Substitutions in a minibinder against a Streptomyces SsgA family protein

The target is an SsgA family sporulation/cell division regulator from Streptomyces.

Target sequence: MQLAIEDRARAHLITDAPQNRSVPVALRYDPSVDPLAVRLVIPPDVSPSSNETEWVFARSLLEKGLSRPAATESGDVRVWPCGRVQAVLELHSPQGVAVMQFDSAALLRFLHHTHESETTPTH

Starting minibinder sequence: NIIEKFVAALLKSADDDDSGDKHVDPHAEFFINLFSGGDDDDGEYRIELIIEFYSSLKSHIRRLRSKGVSDDQIIRIAIKLFKIFLESLSQ

Computed backbone of the complex, before any changes:
Amino acid sequence: MQLAIEDRARAHLITDAPQNRSVPVALRYDPSVDPLAVRLVIPPDVSPSSNETEWVFARSLLEKGLSRPAATESGDVRVWPCGRVQAVLELHSPQGVAVMQFDSAALLRFLHHTHESETTPTH
Amino acid sequence: NIIEKFVAALLKSADDDDSGDKHVDPHAEFFINLFSGGDDDDGEYRIELIIEFYSSLKSHIRRLRSKGVSDDQIIRIAIKLFKIFLESLSQ
Repeated sequence: MQLAIEDRARAHLITDAPQNRSVPVALRYDPSVDPLAVRLVIPPDVSPSSNETEWVFARSLLEKGLSRPAATESGDVRVWPCGRVQAVLELHSPQGVAVMQFDSAALLRFLHHTHESETTPTH
Repeated sequence: NIIEKFVAALLKSADDDDSGDKHVDPHAEFFINLFSGGDDDDGEYRIELIIEFYSSLKSHIRRLRSKGVSDDQIIRIAIKLFKIFLESLSQ
């Protein structure tokens, strides 16, 4: 039995507003559901539908998008090449496209946690 | 200022019907030369990063226009994204 992982991060929603909105985000990995996929979840108090809004995409999107100087895409998510410190994600939905900025460290920490869940079940 | 000039040029470039061409905007070329002129081993990575970031930003600008977002709003968004990129690049 593999353990589900949830990390929390903060992102900034990039709009024409004077200040960017800081948005709490959950990053989830459940290998019992799909070992190749991760989920990015926005809480209901931020979501226009009053429900959780989630995007499901390949874990490899983050691995490639954070390490390569090329844009990468999986499902409704695209990662912009933005250097080693910041990450910019496009999140597509029926309402439109949201662009959010993350610290790369938060996303890399999440990836590290997902790999830890795979490597040492011996105890 | 120089960031506003780059964004204005990028907005004009995105307005041209030159979608199949991967040529770098002359203003982007100037920044590439500034950042790639150092003696560090990251020069090729930075050049590719700048080219690909410009491509992503250009695509986003076109999408915003197709959805009716005003040029003033697009400029504000693009300036923010370019500043994020420059800050990240300097790290």

All structures and binding changes described here are computed predictions, not measurements.

Bearing the R76I and L81N substitutions, the binder is predicted to bind much less strongly than the starting sequence, which serves as the working design. In helix 4 of the binder, R76 forms a salt bridge with target D16, and L81 rests against target I14 and W80. The variant has no reliable pose, so its contacts are unknown, but losing a charge pair and placing an amide in a hydrophobic patch could both be costly.

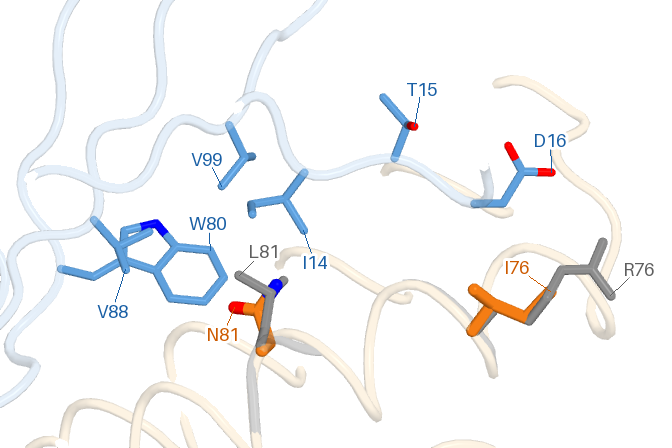
L81N and R76I laid onto the earlier pose near target I14, D16 and W80, with old side chains gray, new ones orange and target residues blue. In every panel, a dashed line is a polar contact in that particular model; the text follows the consensus of the predictions, so the two can differ.

The complex formed with the binder bearing S56R and L57F is likely much looser than with the working design. Both original residues lie in helix 3 and touch target W80. The variant cannot be placed with confidence; the larger side chains may crowd the tryptophan.

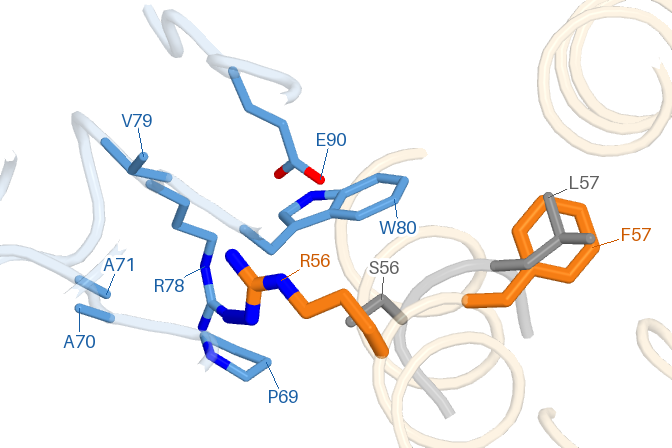
S56R and L57F near target R78 and W80.

Here D42Y, Y45M and R63Q, all in helix 3, are examined. Predicted binding is diminished. Y42 finds no lasting contact, and M45 only grazes target P69, where the tyrosine lay against both P69 and R84. Q63 keeps a hydrogen bond to target E90 but cannot form the arginine's salt bridge. Either the reduced packing or the lost charge could be responsible.

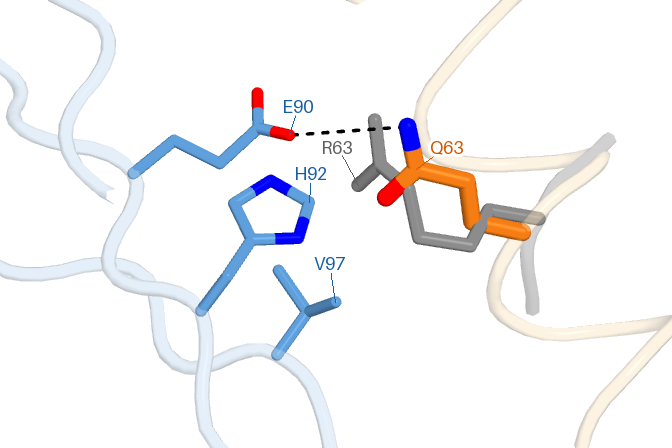
R63Q near target E90, H92 and V97.

With R63E and L81I, the binder is expected to bind less strongly. E63 hydrogen bonds to target H92, but sets a negative charge beside target E90, probably turning attraction into repulsion. I81 stays on target W80 while exchanging I14 for V99, and its share of the loss is unclear.

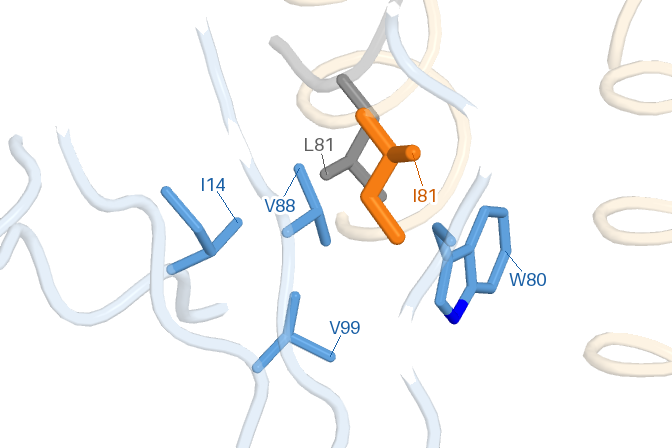
L81I near target I14, W80 and V99.

The complex bearing R76E and L81S is likely far looser, and no dependable pose emerges. Glutamate would face the like charge of target D16, while serine is too small and polar to replace leucine against target I14 and W80.

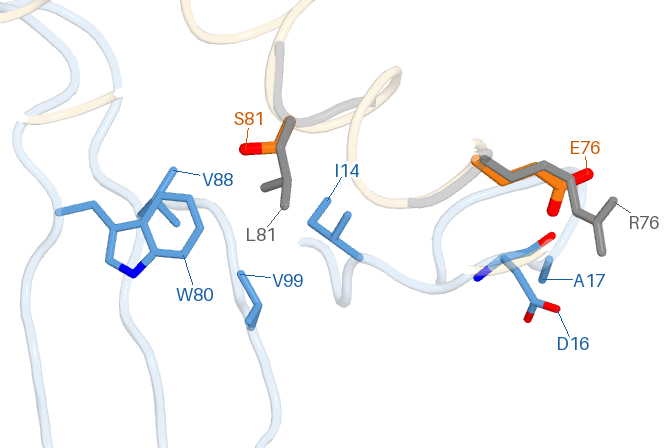
L81S and R76E laid onto the earlier pose near target I14, D16 and W80.

Next come H60A in helix 3 and S88D in helix 4. Modelled binding is enhanced, and this variant becomes the working design. A60 still touches target W80, though no longer V99. S88 hydrogen bonded to the backbone of target C82 and Q86; D88 instead engages the backbone of target R84 and V85 and forms a salt bridge with R84. A carboxylate suits a loop offering backbone NH groups and a positive charge, although the alanine may also contribute. Nearby, binder L49 shifts from target P69 and P81 toward R84.

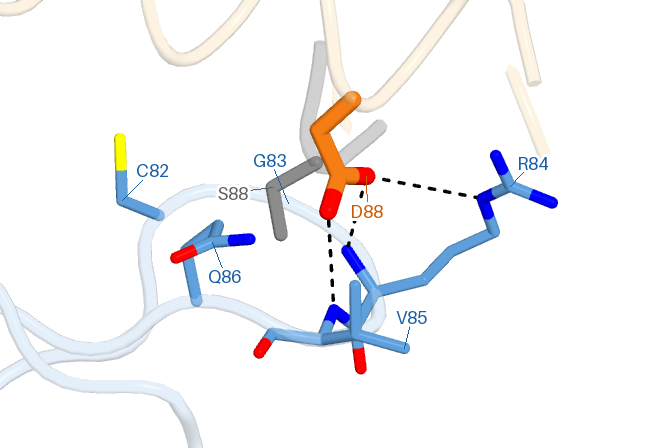
S88D beside target G83, R84 and V85.

Carrying K80R, I84E and D88S in helix 4, the binder is predicted to bind much less strongly. R80 reaches target P18 and Q19, abandoning the lysine's hydrogen bonds to the backbone of target T15 and A17. E84 hydrogen bonds to target Q101 but loses the isoleucine's packing on C82 and Q86. S88 retains backbone hydrogen bonds without the salt bridge to target R84. The cost may therefore be spread along the helix.

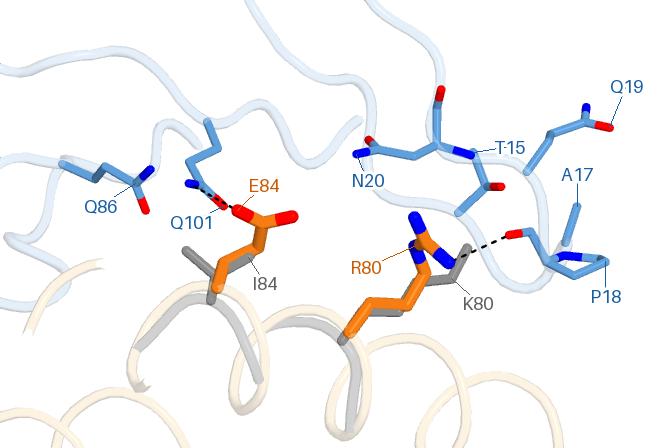
K80R and I84E near target T15, A17, P18 and Q101.

With Y45V, R63Y and L81F, the complex is likely much looser. The original binder residues respectively cover target R84, pair with E90, and fit among I14, W80 and V99. No credible pose is found, but the lost charge or an aromatic ring too bulky for the leucine's site could be involved.

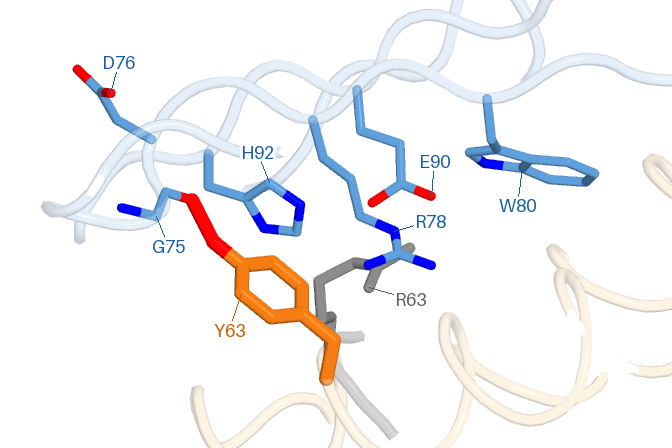
R63Y near target R78, E90 and H92.

The next variant combines L49S, R63Y and F85W. Computed binding is diminished. S49 loses the leucine's contacts with target G83 and R84, Y63 lies against target R78 and H92 without pairing with E90, and W85 keeps target C82 but not G83. Binder D88 also loses its salt bridge, suggesting that its hold on the loop depends on neighbouring residues.

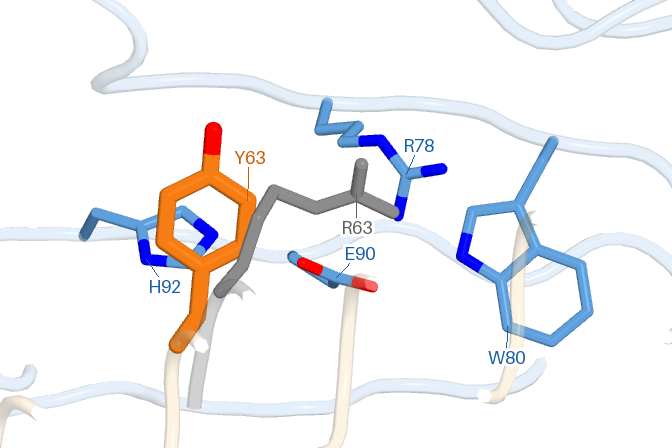
R63Y beside target R78, E90 and H92.

Bearing K67I, L81P and Q91M, the binder is expected to bind far less strongly. I67 keeps target V97 but loses H92, and the terminal M91 gives up a backbone hydrogen bond to target R84. P81 of the binder still touches target I14 and W80, but proline lacks a backbone NH and probably distorts helix 4.

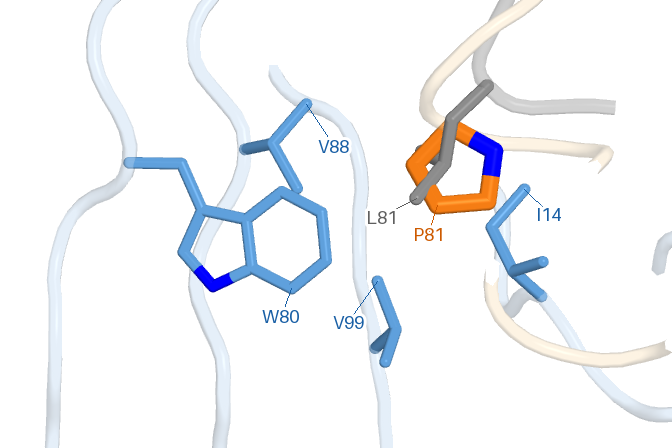
L81P near target I14, W80 and V88.

The complex bearing E52V, Q73R and Q91E is likely no tighter or looser than with the working design. V52 trades a salt bridge with target R68 for packing on P69, A70 and P81. R73 replaces a hydrogen bond to target D16 with a salt bridge, while E91 loses contact with target R84. These changes may cancel, or each may matter little.

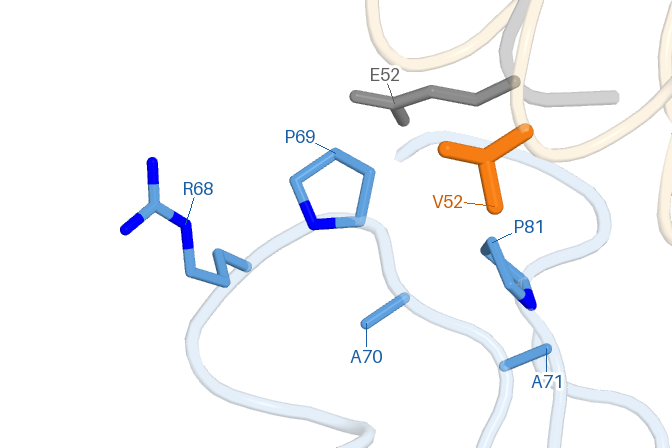
E52V near target R68, P69, A70 and P81.

Here L49M and A78S are examined. Predicted binding is essentially unaffected. Methionine covers target G83 and R84 as leucine does, consistent with their similar size and hydrophobicity. Binder position 78 makes no persistent target contact with either side chain.

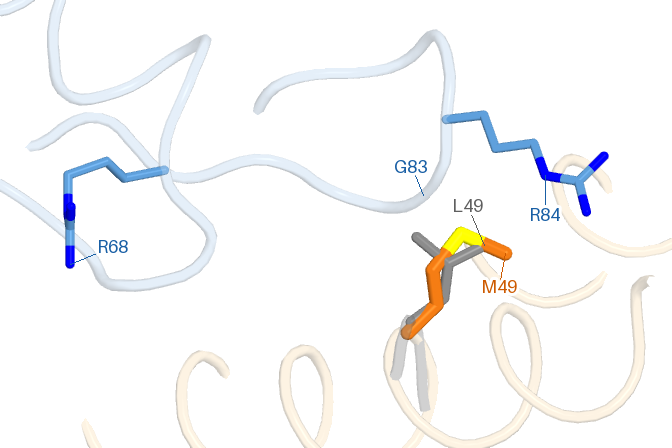
L49M near target G83 and R84.

With R63M, L64F and D88I, the binder is predicted to bind much less strongly. M63 touches target V97 but forfeits the salt bridge with E90, and F64 leaves V97 and only brushes target V99. I88 lies against target C82 and Q86 without the aspartate's hydrogen bonds or charge pair, while binder Y45 and L49 move from target R84 toward P69. Hydrophobic contact appears to be a poor replacement for these polar interactions.

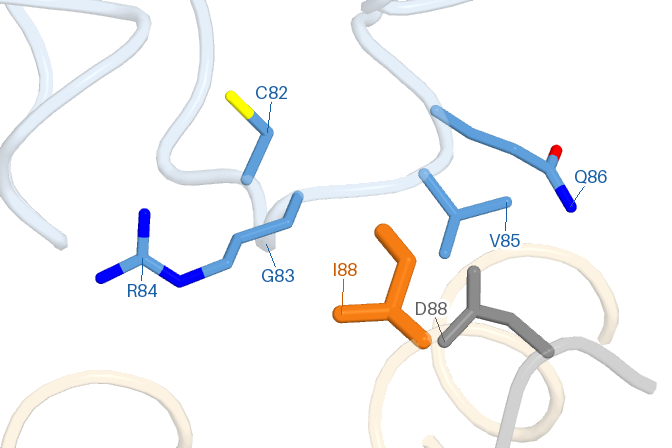
D88I near target C82, R84 and Q86.

The complex bearing E52K and L81K is likely far looser, and its pose is unresolved. K52 would bring a positive charge toward target R68, the glutamate's partner, and K81 would bury another among target I14, W80 and V99. Since valine at binder position 52 was tolerated, the lost salt bridge alone is an unlikely explanation.

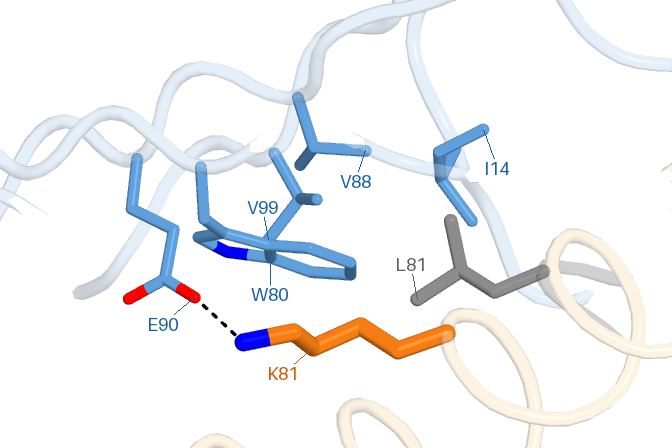
L81K near target I14, W80 and V99.

The following variant joins L49K and S56N in helix 3 with V69L in the adjoining loop. Modelled binding is enhanced, and all three substitutions enter the working design. K49 preserves the packing on target G83 and R84 and adds a hydrogen bond to the G83 backbone. N56 stays on target W80, as serine did, and also hydrogen bonds to the backbone of target P81. L69 makes a new but marginal contact with target V97. Adding backbone hydrogen bonds while retaining packing plausibly explains the gain, though no substitution is isolated.

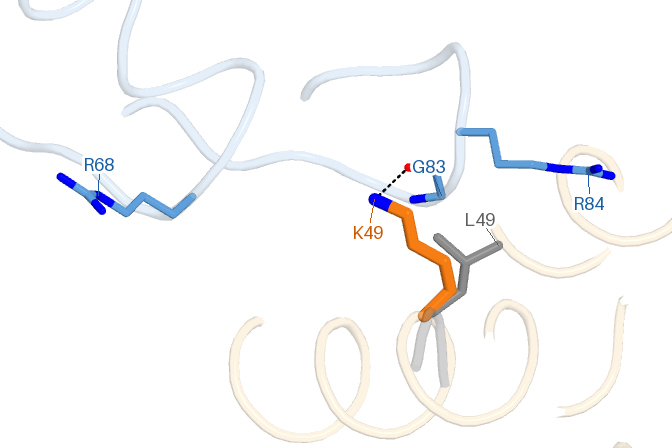
L49K near target G83 and R84.

Bearing G43I and R76I, the binder is expected to bind with about the same strength. Binder position 43 stays clear of the target. I76 still touches target D16, without the arginine's salt bridge or backbone hydrogen bond. These thus seem dispensable, which points to L81N as the likelier cause of the first variant's loss, albeit in a different background.

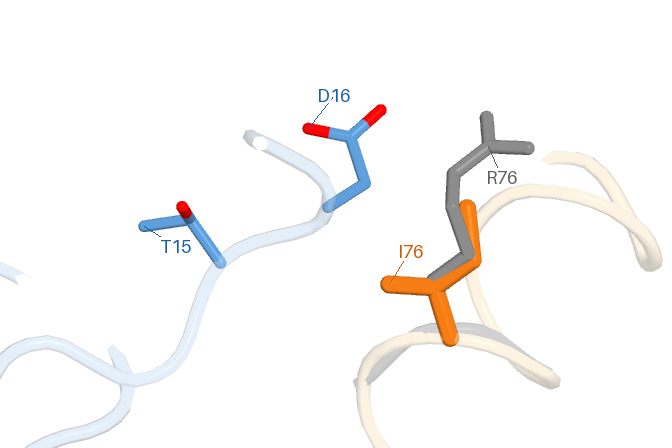
R76I near target T15 and D16.

With L11V, F31L and F85Y, the complex is likely about as tight as with the working design. The first two positions, in binder helices 1 and 2, lie outside the interface. Y85 reproduces the phenylalanine's contacts with target C82 and G83. Binder K49 loses its hydrogen bond to G83 without evident cost, which cautions against crediting that bond for the earlier gain.

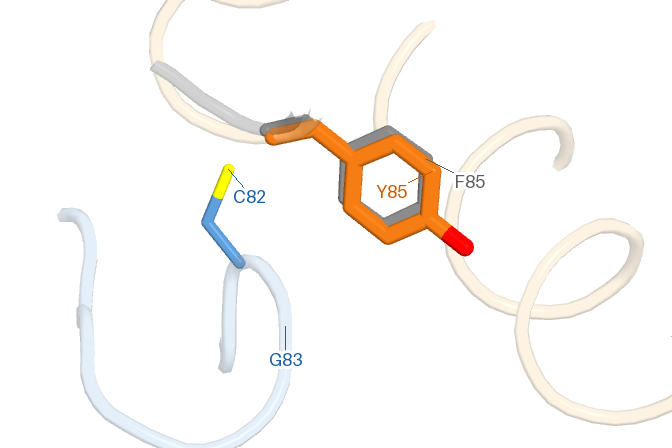
F85Y near target C82 and G83.

Here Q73T is examined together with R76I. Computed binding is largely unaffected. Threonine preserves the glutamine's hydrogen bond to target D16, and I76 again offers that residue only packing. A short polar side chain seems sufficient at binder position 73.

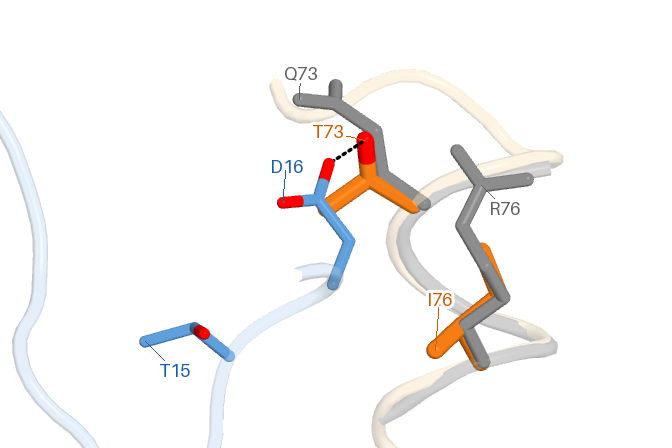
R76I and Q73T near target T15 and D16.

Carrying F30A, S55R and R76I, the binder is predicted to bind with little change in strength. Binder positions 30 and 55 have no stable target contact before or after substitution. I76 once more gives up the salt bridge with target D16, perhaps cheaply because water competes for exposed charges.

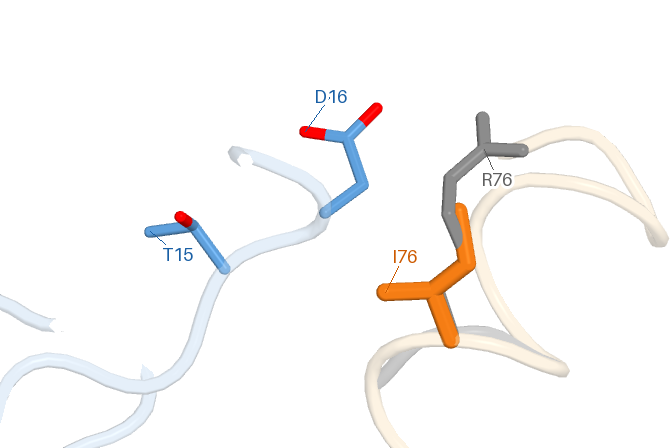
R76I beside target T15 and D16.

The best design overall carries L49K, S56N, H60A, V69L and S88D. It has a confidently modelled interface and is predicted to bind much more strongly than the starting binder.

Final sequence: NIIEKFVAALLKSADDDDSGDKHVDPHAEFFINLFSGGDDDDGEYRIEKIIEFYSNLKSAIRRLRSKGLSDDQIIRIAIKLFKIFLEDLSQ

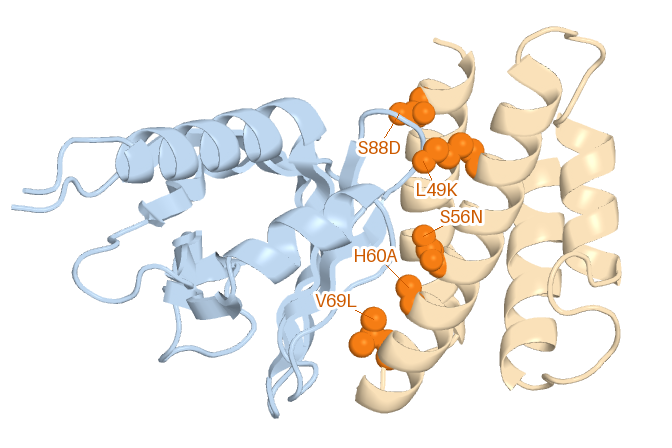
The final complex, with the target pale blue, the binder pale orange and side chains that differ from the start as orange spheres.

The predictions favor a binder whose helices 3 and 4 surround target W80 and hold the loop that follows it. Binder F53, N56, A60 and L81 meet the tryptophan, with leucine preferred at 81, where it also reaches target I14. At the target loop, the favored residues are aspartate at binder position 88, hydrogen bonding to the backbone of R84 and V85, a long side chain such as lysine at 49, and phenylalanine or tyrosine at 85. N56 adds a hydrogen bond to the backbone of target P81. Binder R63 pairs with target E90, while binder K80 and I84 are best retained against the target's I14 to A17 segment and Q86 and Q101, respectively. Binder positions 73 and 76, facing target D16, are more permissive.

The predictions disfavor polar, charged or helix-breaking residues at binder position 81, loss of the positive charge at 63 or the carboxylate at 88, and combined bulk at 56 and 57. Because every variant changes several residues at once, these preferences remain inferences.